# Tuning a minibinder against dihydroneopterin aldolase

The target is dihydroneopterin aldolase from Burkholderiales: MDVIFIEGYTGETVIGIHDVELHRPQTLVVDVHAGLPRAQACETDRIADTIDYGAVHGRLAALYRDHKLTLLESFAEAIATMLVTDFGAAWVRVKVVKPKKFPDVAAVGVVIERRAPR

The starting design is a 78-residue minibinder: SLEILERRFMPLYRQLQRLRRQISEAERLAKTSGGDSKKYRAQAESLKRQQEVVARQARPVFKAILAAQAREAAARSQ

Here is the predicted structure of the unmutated complex.
């Protein structure tokens, strides 16, 4: 399984369970790794045989803008679902972090891993 | 149940994979066919509309699969 990725996608979005979080955008950083069932892009040199990074970037931007989610886990799930259903990924790993939540911590966040059913 | 959800999801997922390939081929032909370029762009756009219809059906089923998997994992922890 070949893996393609976007690392460090950074944007602002409203997310969280605390009242102060619901009124101000927060920085979230997203890493996406997505696996295809076969390395067909290497055999055919076609964008349809791989995941289109430009399209994923656009969908991440739309999700940051339009989501109504509260939890980082739910946000990561939405990204993973999109990659499976809309981009055909057979496997995805999504990491969502809040950078510098604490002065002595670079980031806190979640990592999830999902697979399309066989 | 998880098995029922997977039986609903897999045909939609396979259809989405086929549609992605068909869209890619139509777009390739649009770029390489000269005089038929408008025809192949129209085909690609029609296929993209169909793809979105199927994706709207597939997304909630996949989300239900994930929820069912999480419930099974929580139950095994007890």
């Amino acid at each position: 399984m070949d893996v393609i990725f976007i690392e460090g996608y950074t944007g602002e979005t409203v997310i969280g369970i605390h009242d102060v979080e619901l009124h101000r955008p927060q920085t979230l950083v997203v890493d996406v790794h997505a696996g295809l069932p076969r390395a067909q892009a290497c055999e055919t040199d076609r964008i349809a045989d791989t995941i289109d990074y430009g399209a994923v970037h656009g969908r991440l931007a739309a999700l940051y803008r339009d989501h109504k989610l509260t939890l980082l886990e739910s946000f990561a799930e939405a990204i993973a679902t999109m990659l499976v259903t809309d981009f055909g990924a057979a496997w995805v790993r999504v990491k969502v972090v809040k950078p510098k939540k604490f002065p002595d911590v670079a980031a806190v966040g979640v990592v999830i891993e999902r697979r399309a059913p066989r | 149940s998880l098995e029922i959800l997977e039986r609903r999801f897999m045909p939609l997922y396979r259809q989405l994979q086929r549609l992605r390939r068909q869209i890619s081929e139509a777009e390739r032909l649009a770029k390489t066919s000269g005089g038929d370029s408008k025809k192949y762009r129209a085909q690609a756009e029609s296929l993209k509309r169909q793809q979105e219809v199927v994706a709207r059906q597939a997304r909630p089923v996949f989300k239900a699969i994930l929820a069912a998997q999480a419930r099974e994992a929580a139950a095994r922890s007890q």

Two binder helices meet the target. From the first, Glu6, Phe9 and Met10 rest on target Pro117, Tyr13 hydrogen-bonds to the backbone of target Gly88 and Ala89, and Arg20 lies against target Phe87. From the second, Phe62 covers target Thr81, Val84, Thr85 and Pro117, while Arg59 forms a salt bridge with target Asp86.

All structures and outcomes here come from a structural model and remain unverified by experiment. Each round modifies the best design so far. Residues belong to the binder unless marked as the target's.

## Round 1

Phe9 touches target Thr85 and Pro117, Leu16 meets that threonine, and Ile65 grazes that proline. Does Phe9Tyr/Leu16Thr/Ile65Gln improve affinity?

Prediction: No, much poorer affinity, with no reliable pose. All three add polarity, which may disrupt nonpolar packing.

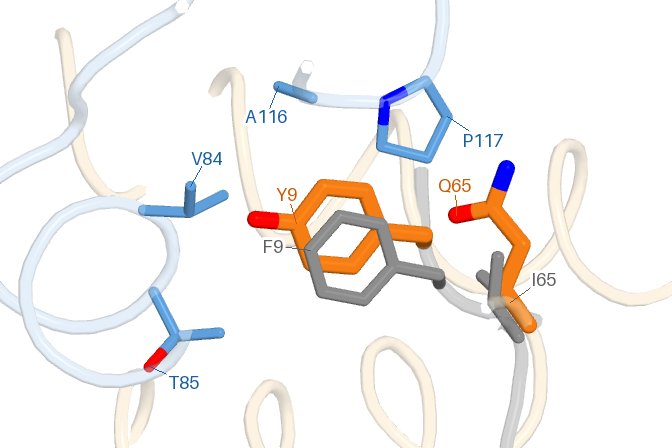
Phe9Tyr and Ile65Gln near target Thr85 and Pro117, with old side chains gray, new ones orange and target residues blue. Throughout, dashed lines are the polar contacts of just the one model drawn; some don't hold up in repeat predictions, and the text doesn't count them.

## Round 2

Arg20 contacts target Phe87, Ala58 brushes target Thr85, and Phe62 covers the target's Val84 patch. Is Arg20Ser/Ala58Gln/Phe62Tyr a gain, a loss or neutral for binding?

Prediction: A large loss. The model cannot place the binder confidently; lost reach at 20 or crowding at 58 and 62 could be responsible.

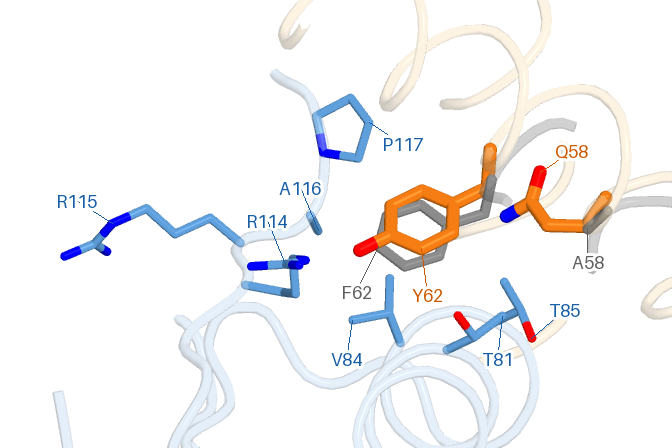
Phe62Tyr and Ala58Gln near target Thr81, Val84 and Thr85.

## Round 3

Gln17 skims target Pro37 and Gly88, Gln50 has no steady partner, and Lys63 meets target Thr81. Does Gln17Lys/Gln50Glu/Lys63Arg bind more tightly or more loosely?

Prediction: More tightly, and all three carry forward. Lys17 only grazes target Gln40, Arg63 brushes target Thr81, and Glu50 stays free, so contacts leave the gain unexplained.

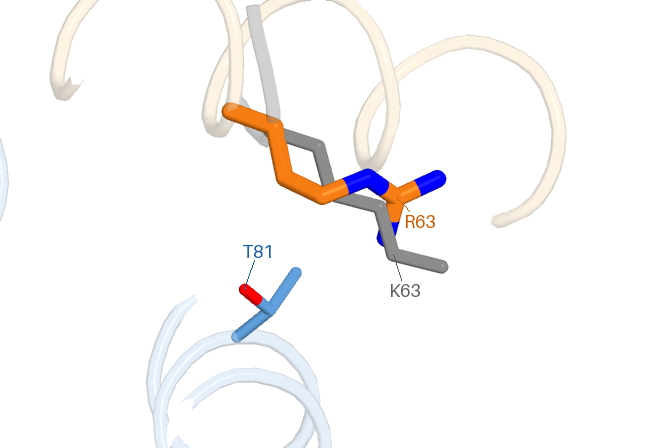
Lys63Arg beside target Thr81.

## Round 4

Leu16 rests on target Thr85, Arg20 on target Phe87, and Gln51 grazes target Asp86. Does Leu16Phe/Arg20Asn/Gln51Leu raise affinity?

Prediction: No, affinity falls sharply, without a dependable pose. Extra bulk at 16 or a shorter chain at 20 may spoil the fit.

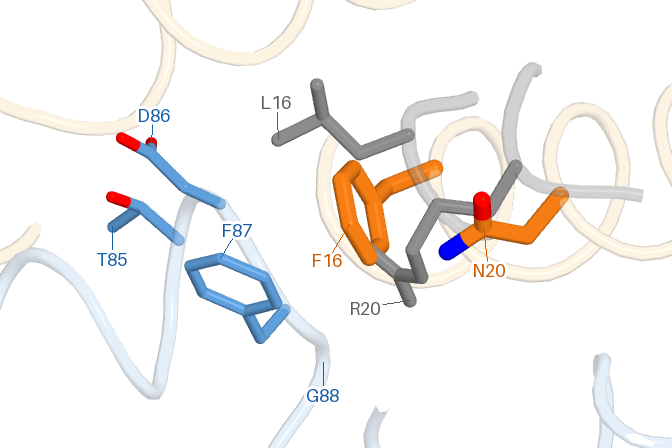
Leu16Phe and Arg20Asn near target Thr85 and Phe87.

## Round 5

Tyr13 bonds to the target backbone, Lys17 brushes target Gln40, and Ile65 contacts target Pro117. How would you label Tyr13Phe/Lys17Arg/Ile65Val: gain, loss or neutral?

Prediction: Neutral, and not adopted. Arg17 finds no partner, and Val65 keeps its contact. Phe13 loses the hydrogen bonds but still packs on target Val84, Gly88 and Ala116, suggesting the ring matters more than the hydroxyl.

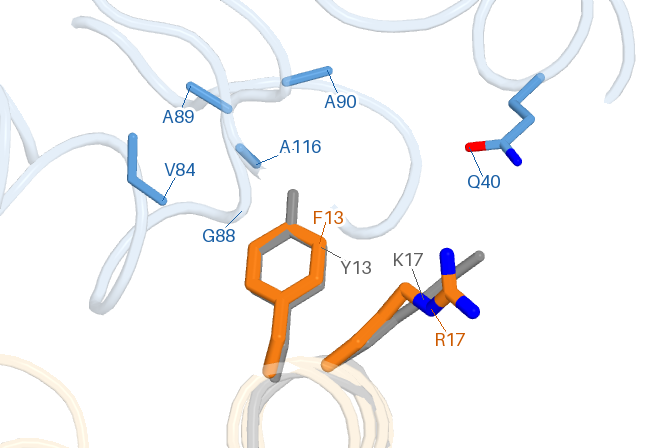
Tyr13Phe and Lys17Arg near target Gln40, Val84 and Gly88.

## Round 6

Arg20 meets target Phe87; Phe62 touches target Thr81, Val84, Arg115 and Pro117; Leu66 contacts target Arg114. Is binding tighter or looser with Arg20Trp/Phe62Leu/Leu66Met?

Prediction: Looser. Met66 adds target Glu77 and Leu62 trades target Arg115 for Thr85, but Trp20 hardly reaches its partner. Glu6, Phe9 and Tyr13 each lose a contact, hinting at a less well seated first helix.

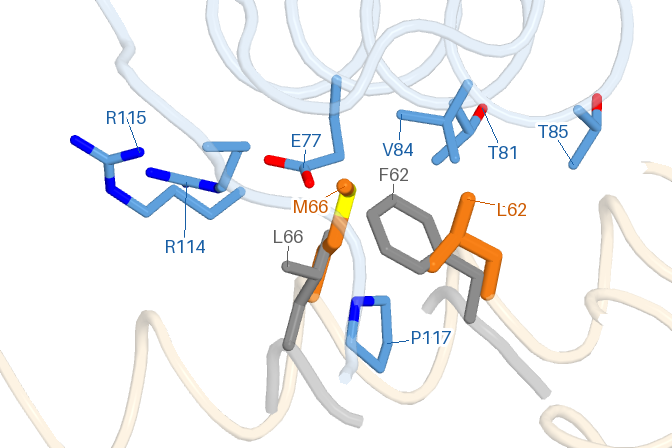
Phe62Leu and Leu66Met near target Glu77, Val84 and Arg114.

## Round 7

Arg20 and Phe62 sit as before, and Ser24 touches target Ala48. Does Arg20Phe/Ser24Leu/Phe62Leu give better affinity?

Prediction: No, poorer affinity. Phe20 keeps target Phe87, Leu24 grazes target Asp49, and Leu62 loses target Arg115. The binder shifts, and new hydrogen bonds apparently fail to offset the same first-helix losses as in round 6.

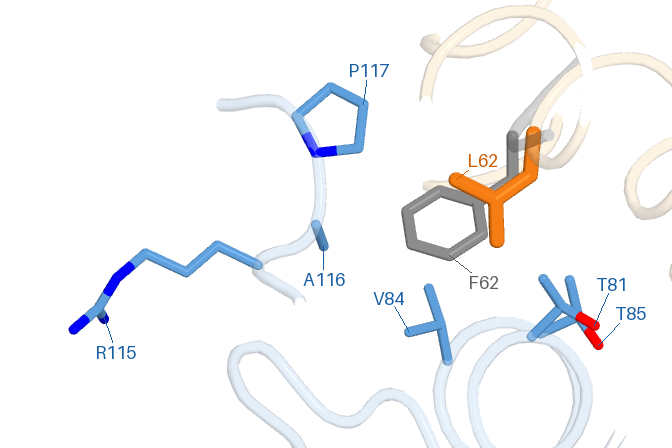
Phe62Leu near target Thr81, Val84 and Pro117.

## Round 8

Arg20 and Phe62 pack against target Phe87 and Val84 respectively, while Glu25 has no steady contact. Is Arg20Glu/Glu25Asp/Phe62Trp a gain, a loss or neutral?

Prediction: A large loss, with no convincing pose. Glutamate near target Asp86 could be repelled, and tryptophan may be too large.

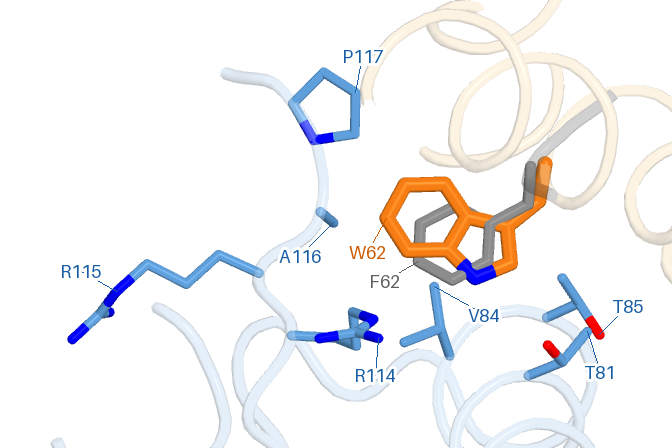
Phe62Trp near target Val84, Arg115 and Pro117.

## Round 9

Arg59 packs on target Thr81 and Thr85 and pairs with target Asp86, despite the target's own Arg59 nearby. Does Arg59Tyr tighten or loosen binding?

Prediction: It loosens it greatly, leaving the placement uncertain. This lone substitution removes the positive charge, so the salt bridge probably matters.

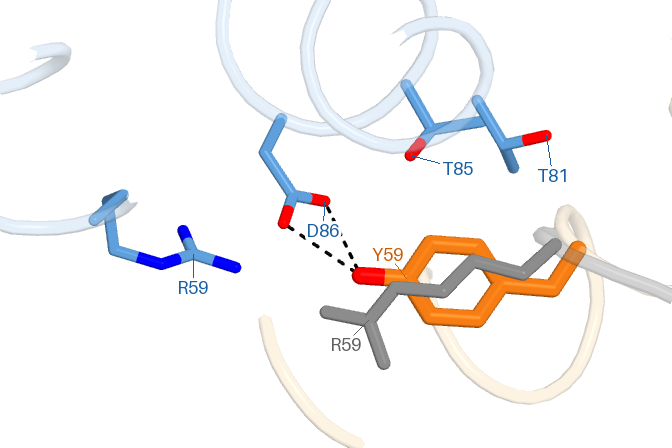
Arg59Tyr near target Arg59, Thr85 and Asp86.

## Round 10

Arg21 touches target Ala48 and pairs with target Asp49, Arg59 pairs with target Asp86, and Leu66 meets target Arg114. Does Arg21Ile/Arg59Tyr/Leu66Met improve affinity?

Prediction: No, poorer affinity. Ile21 loses contact, Met66 adds target Glu77, and Tyr59 hydrogen-bonds to target Asp86. Two salt bridges disappear, a plausible cost, though why a pose survives here, unlike in round 9, is unclear.

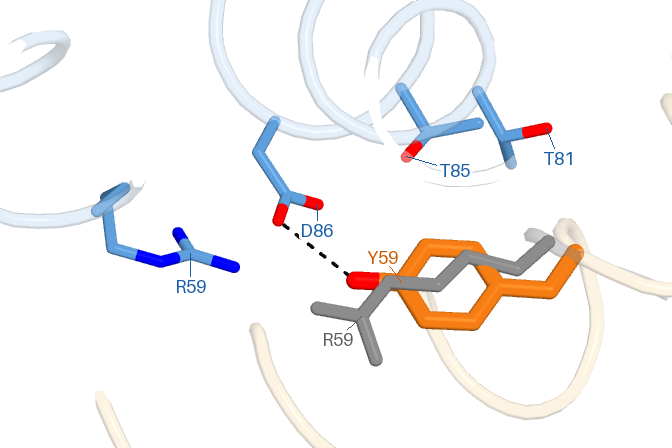
Arg59Tyr beside target Thr81, Thr85 and Asp86.

## Round 11

Arg21 pairs with target Asp49, Ser24 touches target Ala48, and Ile65 meets target Pro117. Would you call Arg21His/Ser24Asp/Ile65Phe a gain, a loss or neutral?

Prediction: A gain, and all three are kept. His21 hydrogen-bonds to target Asp49, Asp24 forms a salt bridge with target Arg46, and Phe65 lies against the proline. Arg63 also bonds to target Thr81. Any of these could contribute.

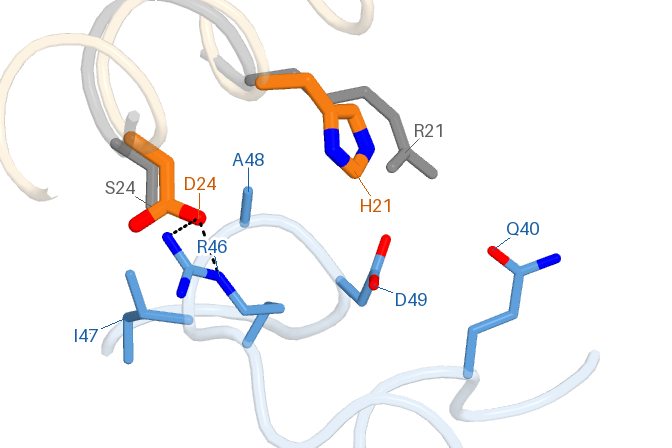
Arg21His and Ser24Asp near target Arg46, Ala48 and Asp49.

## Round 12

Tyr13, Arg20 and Arg59 engage target Gly88, Phe87 and Asp86 respectively. Does Tyr13Phe/Arg20Gln/Arg59Lys bind more tightly or more loosely?

Prediction: Far more loosely, with no trustworthy pose. Phe13 is tolerated in round 5, so suspicion falls on the lost arginines, even though lysine retains a charge.

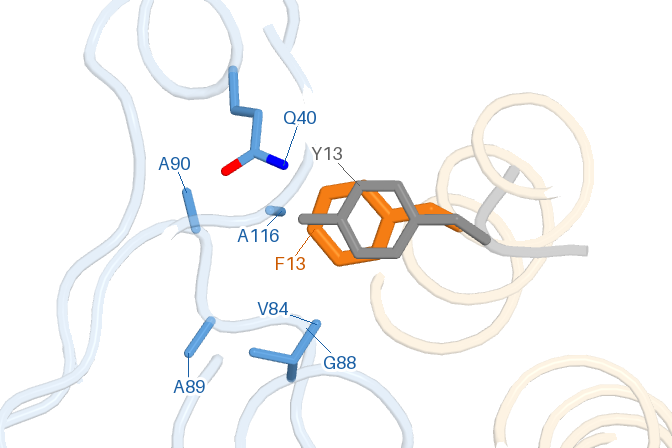
Tyr13Phe near target Val84, Gly88 and Ala89.

## Round 13

Met10 contacts target Pro117, while Ala55 grazes target Asp86, the partner of Arg59. Does Met10His/Ala55Val/Arg59Leu raise affinity?

Prediction: No, it lowers it. His10 bonds to the backbone of target Arg118 and Val55 meets target Thr85, but Leu59 only skims target Thr81 and Thr85. The missing salt bridge is again a likely cost.

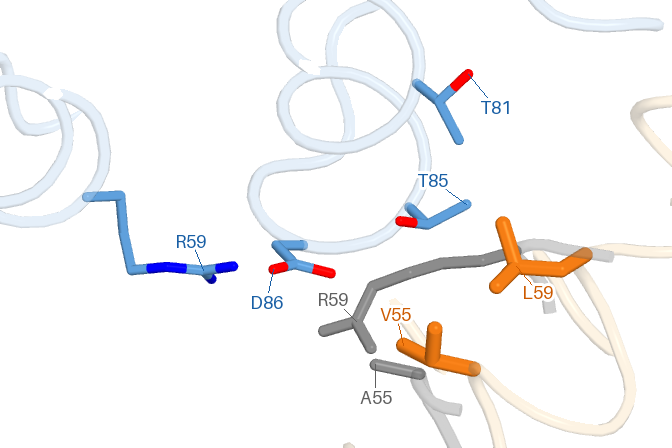
Arg59Leu and Ala55Val near target Thr85 and Asp86.

## Round 14

Leu16 touches target Thr85, His21 bonds to target Asp49, and Arg59 pairs with target Asp86. Is Leu16Trp/His21Thr/Arg59Asn a gain, a loss or neutral?

Prediction: A large loss. Trp16 spreads over target Asp86, Phe87 and Gly88, Asn59 bonds to target Thr85, and Thr21 loses contact. The binder moves, and both Phe9 and Tyr13 leave target Val84, perhaps displaced by the bulky tryptophan.

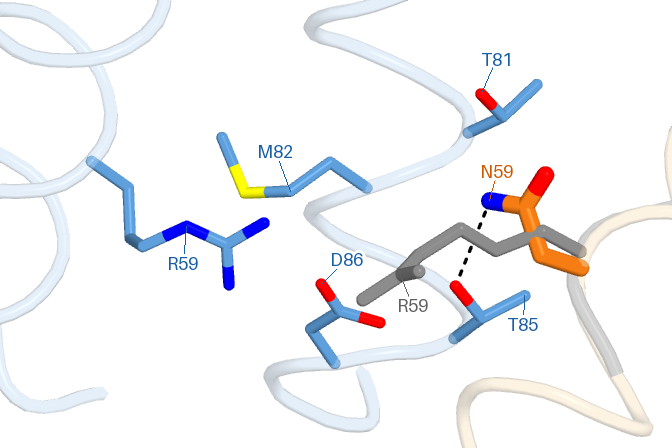
Arg59Asn near target Thr85 and Asp86.

## Round 15

Lys17 now has no steady target contact. Is binding tighter or looser with Lys17Gln?

Prediction: Neither; it is about the same, and Lys17 stays. Glutamine also finds no partner, which probably explains the indifference.

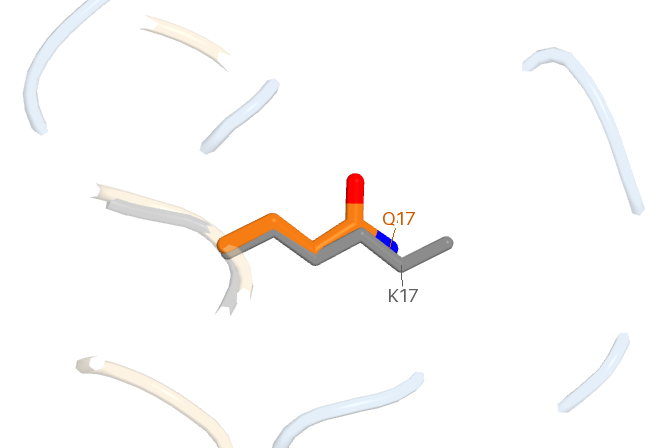
Lys17Gln, with no target residue close enough to draw.

## Round 16

Glu6 rests on target Pro117. Does Glu6Lys give better affinity?

Prediction: Yes, better affinity, and it is retained. Lys6 keeps the proline contact and hydrogen-bonds to the backbone of target Arg118. Unlike glutamate, lysine can donate such a bond, which seems to outweigh contacts lost by Phe9 and His21.

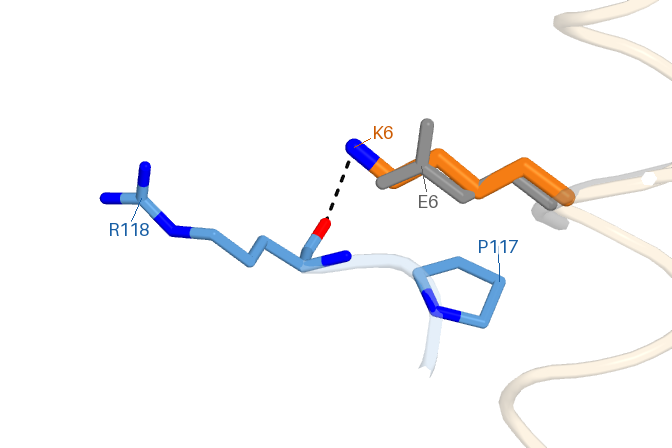
Glu6Lys beside target Pro117 and Arg118.

## Round 17

Phe9 packs against target Pro117. How would you label Phe9Leu: gain, loss or neutral?

Prediction: A large loss. Leu9 scarcely reaches the proline, and Lys6 slips off it, although Tyr13 gains contact there. Aromatic faces stack well on proline, and leucine probably cannot cover it as fully.

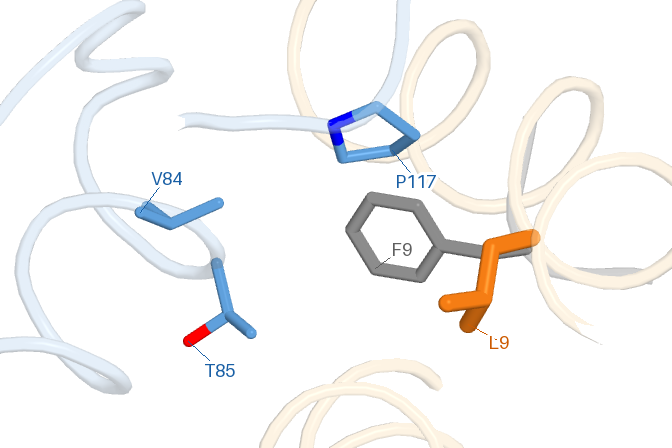
Phe9Leu near target Val84, Thr85 and Pro117.

## Round 18

Phe9 and Phe65 contact target Pro117, while Arg20 packs on target Phe87 and bonds to the backbone of target Asp86. Does Phe9Met/Arg20Val/Phe65Leu tighten or loosen binding?

Prediction: It loosens it greatly, and no credible pose emerges. Losing two rings and arginine's reach could weaken both ends of the interface.

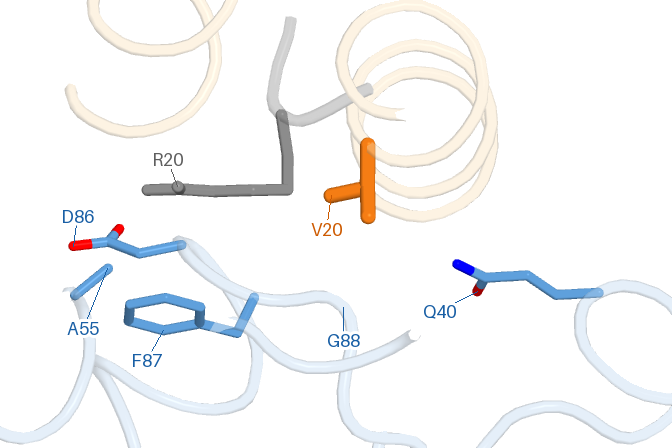
Arg20Val near target Asp86 and Phe87.

## What this target wants

The best design overall, from round 16, carries Glu6Lys/Gln17Lys/Arg21His/Ser24Asp/Gln50Glu/Lys63Arg/Ile65Phe and is predicted to bind far better than the start, in a confident pose: SLEILKRRFMPLYRQLKRLRHQIDEAERLAKTSGGDSKKYRAQAESLKREQEVVARQARPVFRAFLAAQAREAAARSQ

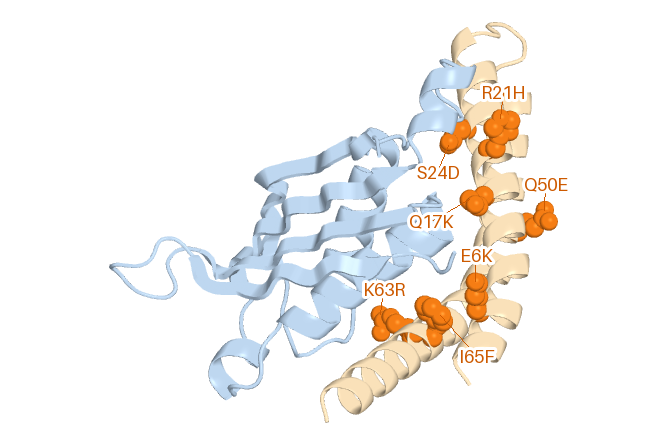
The final complex, with the target pale blue, the binder pale orange and side chains that differ from the start as orange spheres.

The predictions favor nonpolar cover over target Val84 and Pro117, provided by Phe9, Phe62, Phe65 and an aromatic ring at 13. They also favor Lys6 reaching the backbone of target Arg118, and Arg59 pairing with target Asp86. Single substitutions directly support the choices at 6, 9 and 59.

Leu16, Arg20 and Phe62 look worth preserving: every variant replacing them fares worse, though always with other substitutions present. Position 17 tolerates different polar residues. His21 and Asp24 arrive in a favorable group, but their bonds to the target do not persist in the final model.

Above all, the predictions argue against giving up the ring at 9 or the arginine at 59, and against trading established packing for new contacts that shift the binder.